# A nanobody against a Eubacteriales metallopeptidase family protein

The target is a metallopeptidase family protein from Eubacteriales, possibly a single domain of it, and the binder is a 112-residue nanobody. Everything said here about structures and binding comes from computed predictions, not measurements.

Target sequence: MMPDIDTFTAWTDEACERLPEIFFRDLNLGVVVSEDLKISPDAIDDDLFILGQYERSAMGKAIYIYYGSFMKMYSDYTDNEIKDMIYHVLKHEFTHHMEGLANFRDLEVEDEIQLARYKEMKKNDHK

Starting design: EVQLVESGGGLVQAGGSLRLSCVASGINLNNAIIAWYRQPPGNERDWVATIFGDLSFGADSVKGRFTVSRDNAKNTLYLQMNSLEPEDTATYYCWDFNSDIWGQGTLVTVSS

Backbone model:
Amino acid sequence: MMPDIDTFTAWTDEACERLPEIFFRDLNLGVVVSEDLKISPDAIDDDLFILGQYERSAMGKAIYIYYGSFMKMYSDYTDNEIKDMIYHVLKHEFTHHMEGLANFRDLEVEDEIQLARYKEMKKNDHK
Amino acid sequence: EVQLVESGGGLVQAGGSLRLSCVASGINLNNAIIAWYRQPPGNERDWVATIFGDLSFGADSVKGRFTVSRDNAKNTLYLQMNSLEPEDTATYYCWDFNSDIWGQGTLVTVSS
């Protein structure tokens, strides 16, 4: 039986709950379930669908999960099979997000180095 | 095939330290997202820490006490646990994010 978008969204939320809290750091727009059927720009016959996408924009960072694309590809699958695919797609998109956090960590380390140098100078001033 | 084997658990007194190991095969730890979880007796698994590349993240309950590190030559992760408390008693598991494979776990018992 094909889930409606509210049911699909609940399954997506359940899948997200399985992930460590840190995976959601700096994902300010969150995981968004979209009604859209999204066709890949690489599709030849409009038969290559995008199930999920990690996006970075001026407004922030989001992971989109495309309900329309799932229903087009997996409407005849069991509930558990669709849930497994949601989790698989989420893991793929969160890998991209974790790669982005690694880049932010490098900047945070530089700031921490500057603060450590400042504190070292203050220790020497008081000694 | 991905395999994860934890070791290093045992009985330790409160305030003590213990280092757990997670030996991996079938994956390159340098690029993997790997987490440590723990399951206290009679409770659900709780996230402890995650490592990805040179980054590590830890749960608030273990910050300042537990450190995650990696030895790429041995394809092994470590969880250094300091200032152990009885509430840290649990079976500790490592978990590979991409394959969704868990190790068998290693039991840590912290006595008062």

Residues are numbered sequentially along each chain, not by an antibody scheme. Target residues are labelled as such, and all others belong to the binder.

The starting design sits on a largely helical surface. Framework residues Tyr37 and Trp47 lie over target Pro20, and Ile33 of CDR1 rests on target Phe23 and Met98. CDR2 stretches from target Ile22 to Arg105, while CDR3 lies against target Arg18, Leu19, Phe23, Tyr87 and Lys91.

## Contacts of the CDR loops

The first mutant has leucine in place of Phe52, tryptophan in place of Leu55, tyrosine in place of Phe97 and alanine in place of Asp100. Phe52 packs against target Met98 and Glu99, Leu55 against target Ala102 and Arg105, and Phe97 against target Leu19, Phe23 and Lys91. Asp100 forms a salt bridge with target Arg18. After these substitutions, the predicted affinity is lower, and the starting design stays. No reliable pose emerges, so the cause cannot be traced.

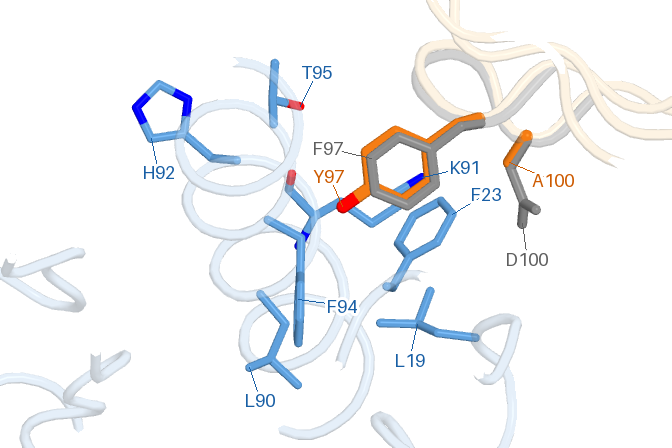
Tyr97 and Ala100, laid onto the starting pose near target Leu19, Phe23 and Lys91, with old side chains gray, new ones orange and target residues blue. Here and below, any dashes link polar atoms that lie close in one sampled model; the description keeps to bonds found in a majority of the models.

Next comes glutamate in place of Phe57, a CDR2 residue lying on target Ile22 and Met98. This seems to help predicted binding, and the mutant becomes the best design so far. Glu57 still touches target Ile22 and adds a salt bridge to target Arg25, while Phe52 and Leu55 adjust their packing. The position probably suits a side chain with a carbon stem for the hydrophobic patch and a negative tip for the arginine beside it.

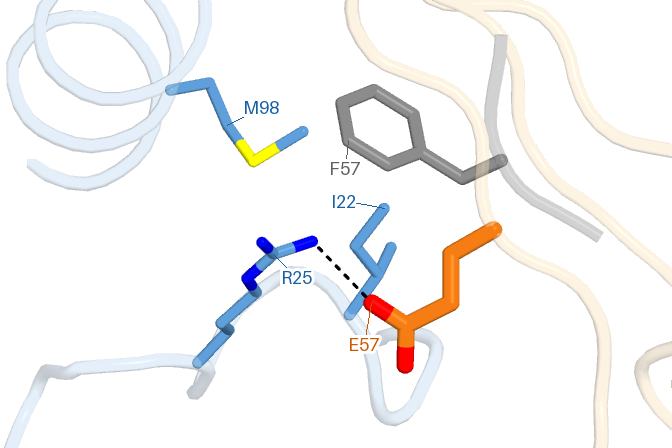
Glutamate in place of Phe57, with target Ile22, Arg25 and Met98.

Another mutant puts glycine in place of Asn30, tyrosine in place of Glu57, leucine in place of Phe97 and glutamine in place of Asn98. Asn30 only grazes target Phe104, Glu57 pairs with target Arg25, and Phe97 and Asn98 both make backbone hydrogen bonds with target Lys91. Predicted affinity is greatly reduced, and the mutant is dropped. It cannot be placed with confidence. Losing the charge at 57 and the ring at 97 may both contribute.

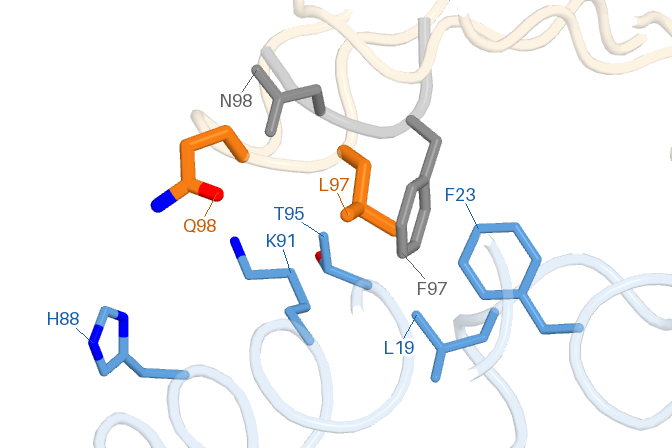
Leucine in place of Phe97 and glutamine in place of Asn98, with target Leu19, Phe23 and Lys91.

Glutamine in place of Asn98 is then combined with serine in place of Asn31, valine in place of Phe52 and phenylalanine in place of Trp95. Asn31 brushes target Phe104 and Asp106, Phe52 covers target Met98, Glu99, Ala102 and Phe104, and Trp95 rests on target Pro20. When this set is modelled, the complex is strongly destabilized, so it is not kept. There is no dependable pose to inspect, though shrinking two aromatic side chains plausibly costs packing.

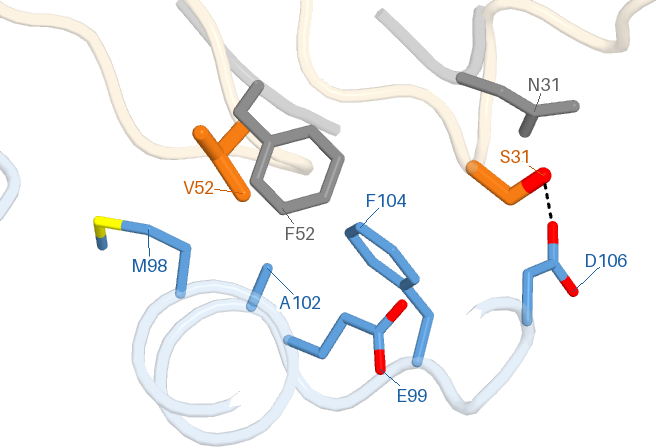
Valine in place of Phe52 and serine in place of Asn31, with target Met98, Glu99, Ala102, Phe104 and Asp106.

## CDR2 and the neighbouring loops

The next mutant has isoleucine in place of Thr50, which touches target Ile22. After this substitution, the predicted affinity is higher, and Ile50 is carried forward. It reaches target Phe23 as well as Ile22, although Leu55 lets go of target Ile22 and Leu101. Exchanging a hydroxyl for a longer hydrocarbon branch likely matches this nonpolar patch better.

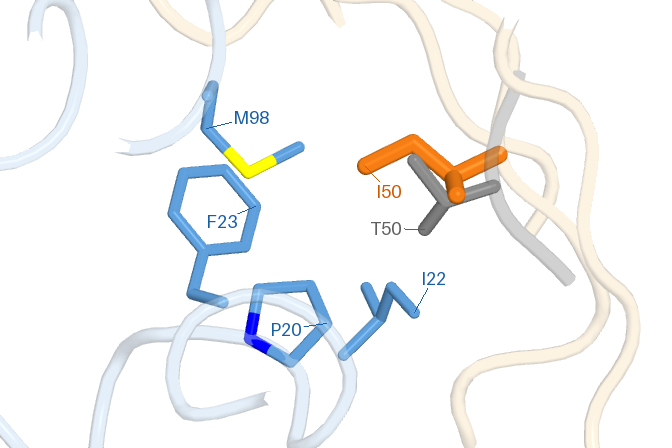
Isoleucine in place of Thr50, with target Pro20, Ile22, Phe23 and Met98.

Four substitutions follow together: methionine in place of Ile34, leucine in place of Gly53, serine in place of Asp54 and tryptophan in place of Asn98. Of the old residues, only Asn98 has a steady contact, its backbone hydrogen bond with target Lys91. The set appears to help binding in the model, and all four join the best design so far.

Leu53 now packs on target Ala102, and Ser54 hydrogen-bonds to that residue's backbone. Trp98 keeps the backbone bond and spreads its ring over target His88, Lys91 and His92, while Met34 has no lasting contact. The added contact surface probably explains the gain, but no one substitution can take the credit.

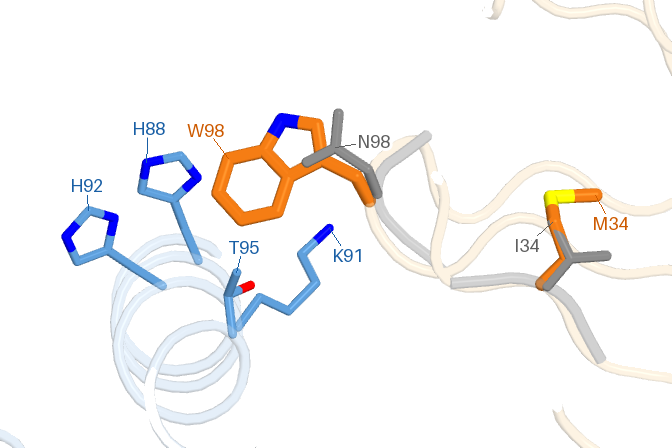
Tryptophan in place of Asn98 and methionine in place of Ile34, with target His88, Lys91, His92 and Thr95.

In CDR1, serine goes in place of Ala32, which has no steady contact with the target. Predicted affinity is essentially unchanged, and Ala32 stays. The serine does not engage the target either, which fits a position outside the interface, although Phe52 loses touch with target Ala102.

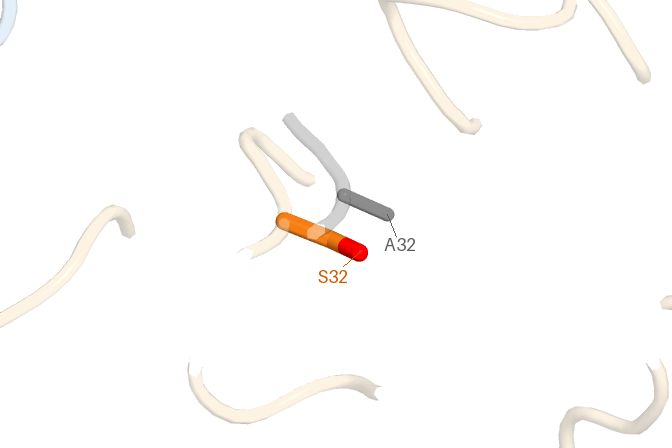
Serine in place of Ala32, with no target residue near enough to draw.

## Around target Met98

Leucine in place of Phe52 is now tried alone. The phenylalanine spans target Met98, Glu99 and Ala102. The modelled complex is greatly destabilized, and Phe52 is retained. Leu52 touches target Phe23 and Met98 but neither Glu99 nor Ala102. Leu53 and Ser54 also come away from target Ala102, and Ile33 from target Met98. The flat ring seems to fit this helix in a way that leucine cannot copy.

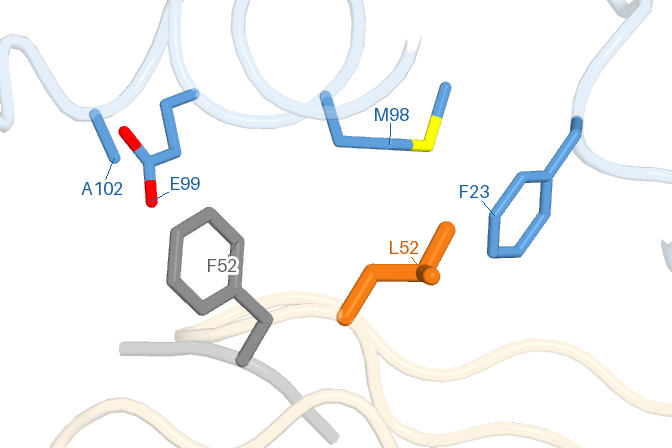
Leucine in place of Phe52, with target Phe23, Met98, Glu99 and Ala102.

The following mutant has valine in place of Ile33, which bridges target Phe23 and Met98. With this substitution, the predicted affinity is much lower, so Ile33 stays. Valine holds on to target Phe23 but no longer reaches Met98. A single missing carbon apparently leaves a costly gap in the hydrophobic centre.

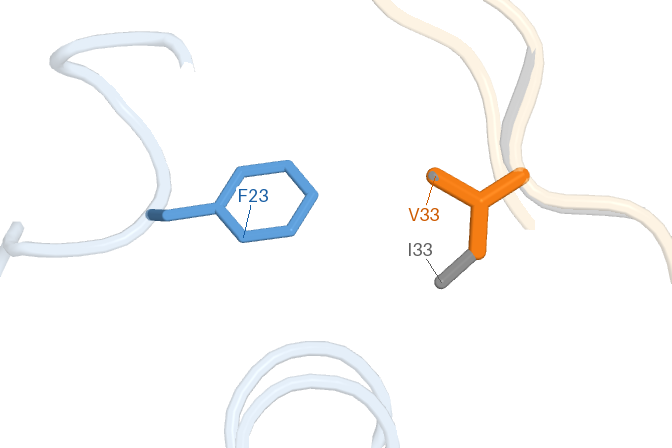
Valine in place of Ile33 beside target Phe23, with the old binder laid onto the new pose.

Isoleucine in place of Phe52 again alters the residue covering target Met98, Glu99 and Ala102. It seems to hurt predicted binding and is not kept. Ile52 settles on target Ile22, Phe23 and Met98, and Trp98 loses its packing on target His88, Lys91 and His92 while gaining Thr95. Being hydrophobic is apparently not enough at 52, and a different shape there may disturb even CDR3.

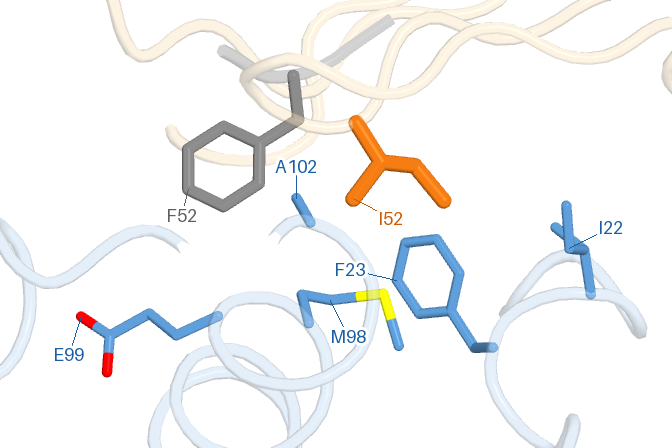
Isoleucine in place of Phe52, with target Ile22, Phe23, Met98, Glu99 and Ala102.

## The hydrophobic patch and its rim

One mutant combines arginine in place of Ile50, leucine in place of Phe52, aspartate in place of Glu57 and tyrosine in place of Phe97. Ile50, Phe52 and Phe97 together cover much of the patch formed by target Leu19, Ile22, Phe23 and Met98, and Glu57 pairs with target Arg25. Predicted affinity is sharply reduced, and none of the four is kept. The model finds no convincing pose. Leu52 is already costly alone, and a charge at 50 probably suits the nonpolar surface poorly.

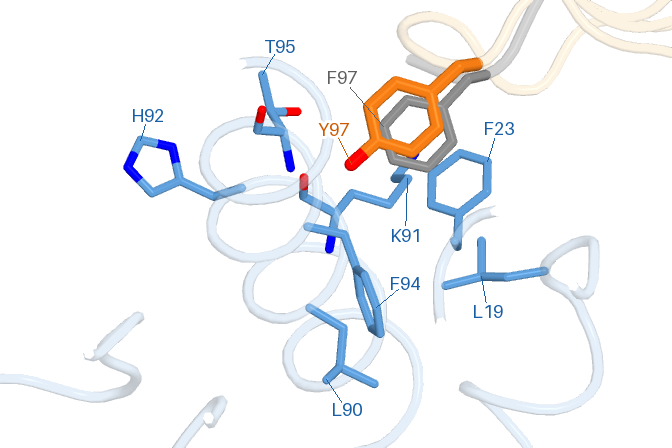
Tyrosine in place of Phe97, laid onto the earlier design's pose near target Leu19, Phe23, Lys91 and Thr95.

Tyrosine in place of Phe97 returns, with phenylalanine in place of Ile33, valine in place of Ile50 and arginine in place of Ser54. Phe97, Ile33 and Ile50 all touch target Phe23, and Ser54 bonds to the backbone of target Ala102. When these are modelled, the complex is much less stable, and the mutant is set aside.

New polar contacts do form: Arg54 pairs with target Asp106, and Tyr97 hydrogen-bonds to target Lys91 and Thr95. Phe33 keeps the old partners. However, Val50 loses target Phe23, Tyr97 loses target Leu19, and Trp98 leaves the target's histidines. The lost packing may outweigh the polar gains.

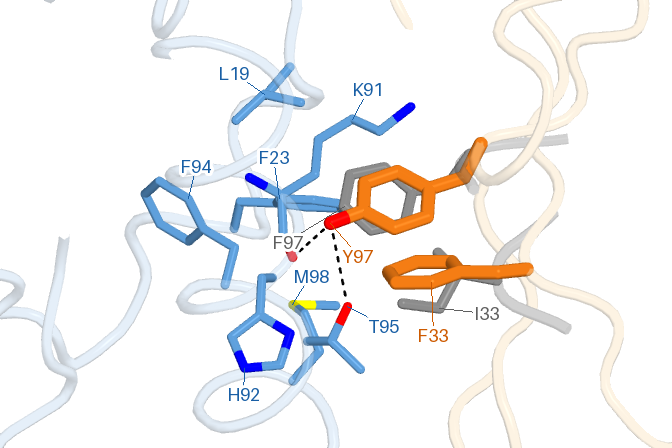
Tyrosine in place of Phe97 and phenylalanine in place of Ile33, with target Leu19, Phe23, Lys91, Thr95 and Met98.

Within CDR2, the next mutant has threonine in place of Ile50, isoleucine in place of Leu53, asparagine in place of Ser54 and phenylalanine in place of Glu57. The old residues contact target Ile22 and Phe23 (position 50), Ala102 (53 and 54), and Ile22 and Arg25 (57). Afterwards the computed affinity is far lower, and the mutant is discarded. Thr50 and Asn54 only skim the target, Ile53 has no stable contact, and Phe57 lies against target Arg25 without a salt bridge. Reversing two earlier gains likely accounts for part of the drop.

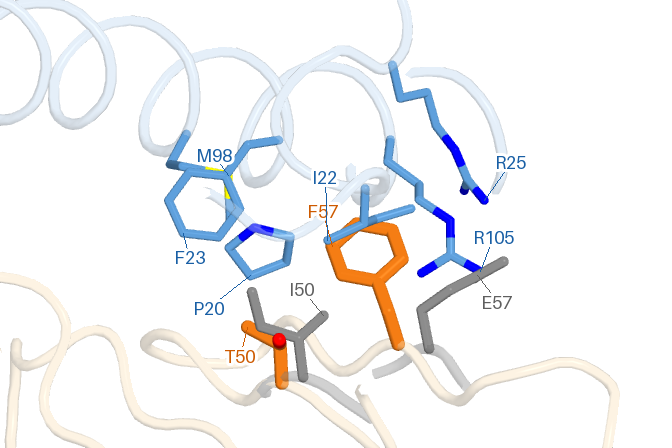
Phenylalanine in place of Glu57 and threonine in place of Ile50, with target Ile22, Phe23, Arg25 and Met98.

Another set puts valine in place of Ile33, methionine in place of Phe52, alanine in place of Ser54 and glycine in place of Trp98. Ile33 and Phe52 share target Met98, Ser54 bonds to target Ala102, and Trp98 covers target His88, Lys91 and His92. This seems to hurt predicted binding badly and is not carried forward. Val33 keeps only target Phe23 and Met52 only target Met98. Ala54 has no hydroxyl for the hydrogen bond, and Gly98 hardly meets target Lys91. Contact thins in all three loops, though Val33 alone could explain a large loss.

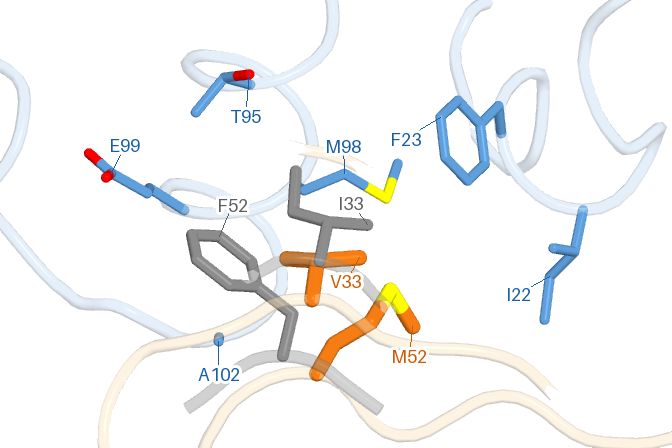
Methionine in place of Phe52 and valine in place of Ile33, with target Phe23, Met98, Glu99 and Ala102.

The next mutant carries leucine in place of Ile50, alanine in place of Phe52, lysine in place of Ala59 and proline in place of Asp100. Ile50 lies on target Ile22 and Phe23, Phe52 covers the target helix around Met98, Ala59 grazes target Glu21, and Asp100 pairs with target Arg18. Predicted affinity falls steeply, so the best design so far stands. Leu50 keeps its partners and adds target Pro20, and Lys59 still only grazes target Glu21. Ala52 scarcely reaches the helix and Pro100 loses the salt bridge, making these the likelier causes.

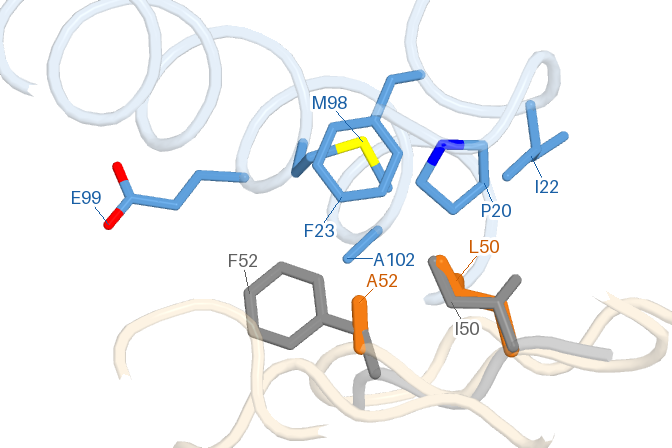
Leucine in place of Ile50 and alanine in place of Phe52, with target Pro20, Ile22, Phe23, Met98 and Ala102.

## Around target Arg18 and Ala102

Valine in place of Asp100 changes only the CDR3 residue paired with target Arg18. In the model the complex is destabilized, and Asp100 stays. Val100 packs against target Tyr87 and Lys91, but this apparently does not make up for the salt bridge.

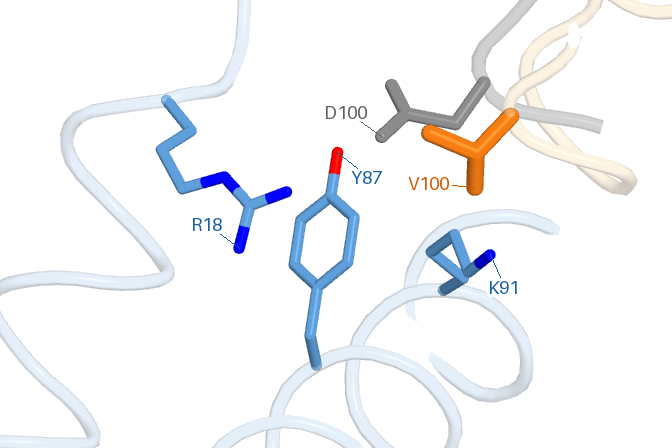
Valine in place of Asp100, with target Arg18, Tyr87 and Lys91.

Lysine in place of Asp100 comes with valine in place of Ile50, isoleucine in place of Leu53 and phenylalanine in place of Leu55. Asp100 faces target Arg18, Ile50 lies on target Ile22 and Phe23, and both leucines touch target Ala102. After these substitutions, the expected affinity is much lower, and they are dropped. The pose is too uncertain to read. Repulsion between Lys100 and target Arg18 is one possible contributor.

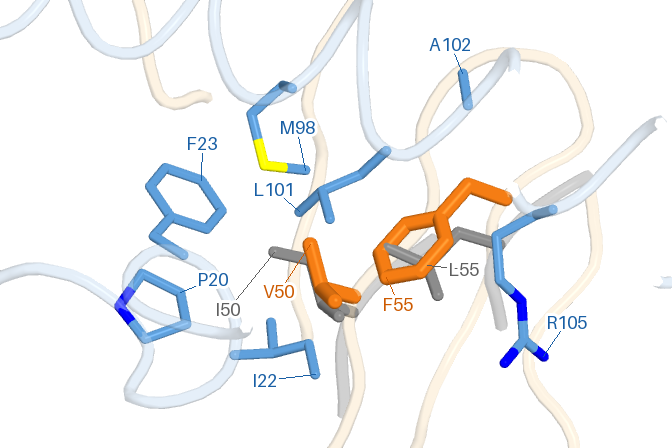
Phenylalanine in place of Leu55 and valine in place of Ile50, with target Ile22, Phe23, Leu101 and Ala102.

Glycine in place of Phe52 removes the side chain that lies across target Met98, Glu99 and Ala102. This appears to hurt predicted binding, and Phe52 stays. Gly52 makes only glancing contact with target Met98, and Leu53, Ser54 and Leu55 all lose target Ala102. The ring probably helps seat this stretch of CDR2. The contacts do not explain why glycine costs less than leucine.

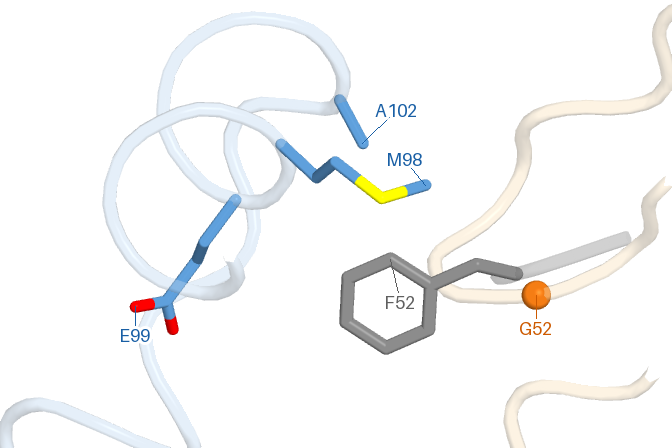
Glycine in place of Phe52, with target Met98, Glu99 and Ala102.

## What this target wants from a binder

The best design overall differs from the start by Met34, Ile50, Leu53, Ser54, Glu57 and Trp98. Its predicted binding is far better than the starting design's, though its modelled interface is only moderately confident.

Final design: EVQLVESGGGLVQAGGSLRLSCVASGINLNNAIMAWYRQPPGNERDWVAIIFLSLSEGADSVKGRFTVSRDNAKNTLYLQMNSLEPEDTATYYCWDFWSDIWGQGTLVTVSS

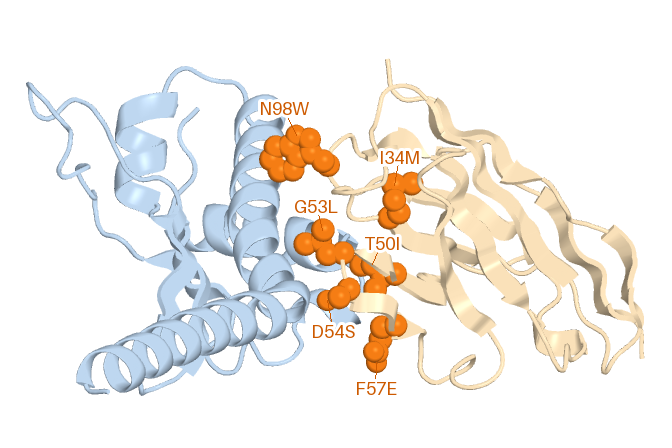
The final complex, with the target pale blue, the binder pale orange and the side chains that differ from the start as orange spheres.

The predictions favor close hydrophobic packing over target Ile22, Phe23 and Met98. That means isoleucine rather than valine at 33, isoleucine rather than threonine at 50, and phenylalanine at 52, where leucine, isoleucine and glycine each fare worse. Trp47 and Trp95 extend the contact over target Pro20. Phe97 covers target Leu19, Phe23 and Lys91, although it is never varied alone.

At the rim, the predictions favor acidic side chains facing the target's arginines: Glu57 for Arg25 and Asp100 for Arg18. They also favor Leu53 and Ser54 at target Ala102 together with Trp98 on target His88, Lys91 and His92, a benefit shown only as a set that includes Met34.

The predictions argue against trimming the central side chains, replacing the ring at 52, or trading either salt bridge for nonpolar contact. New polar contacts should not be counted on to repay lost packing.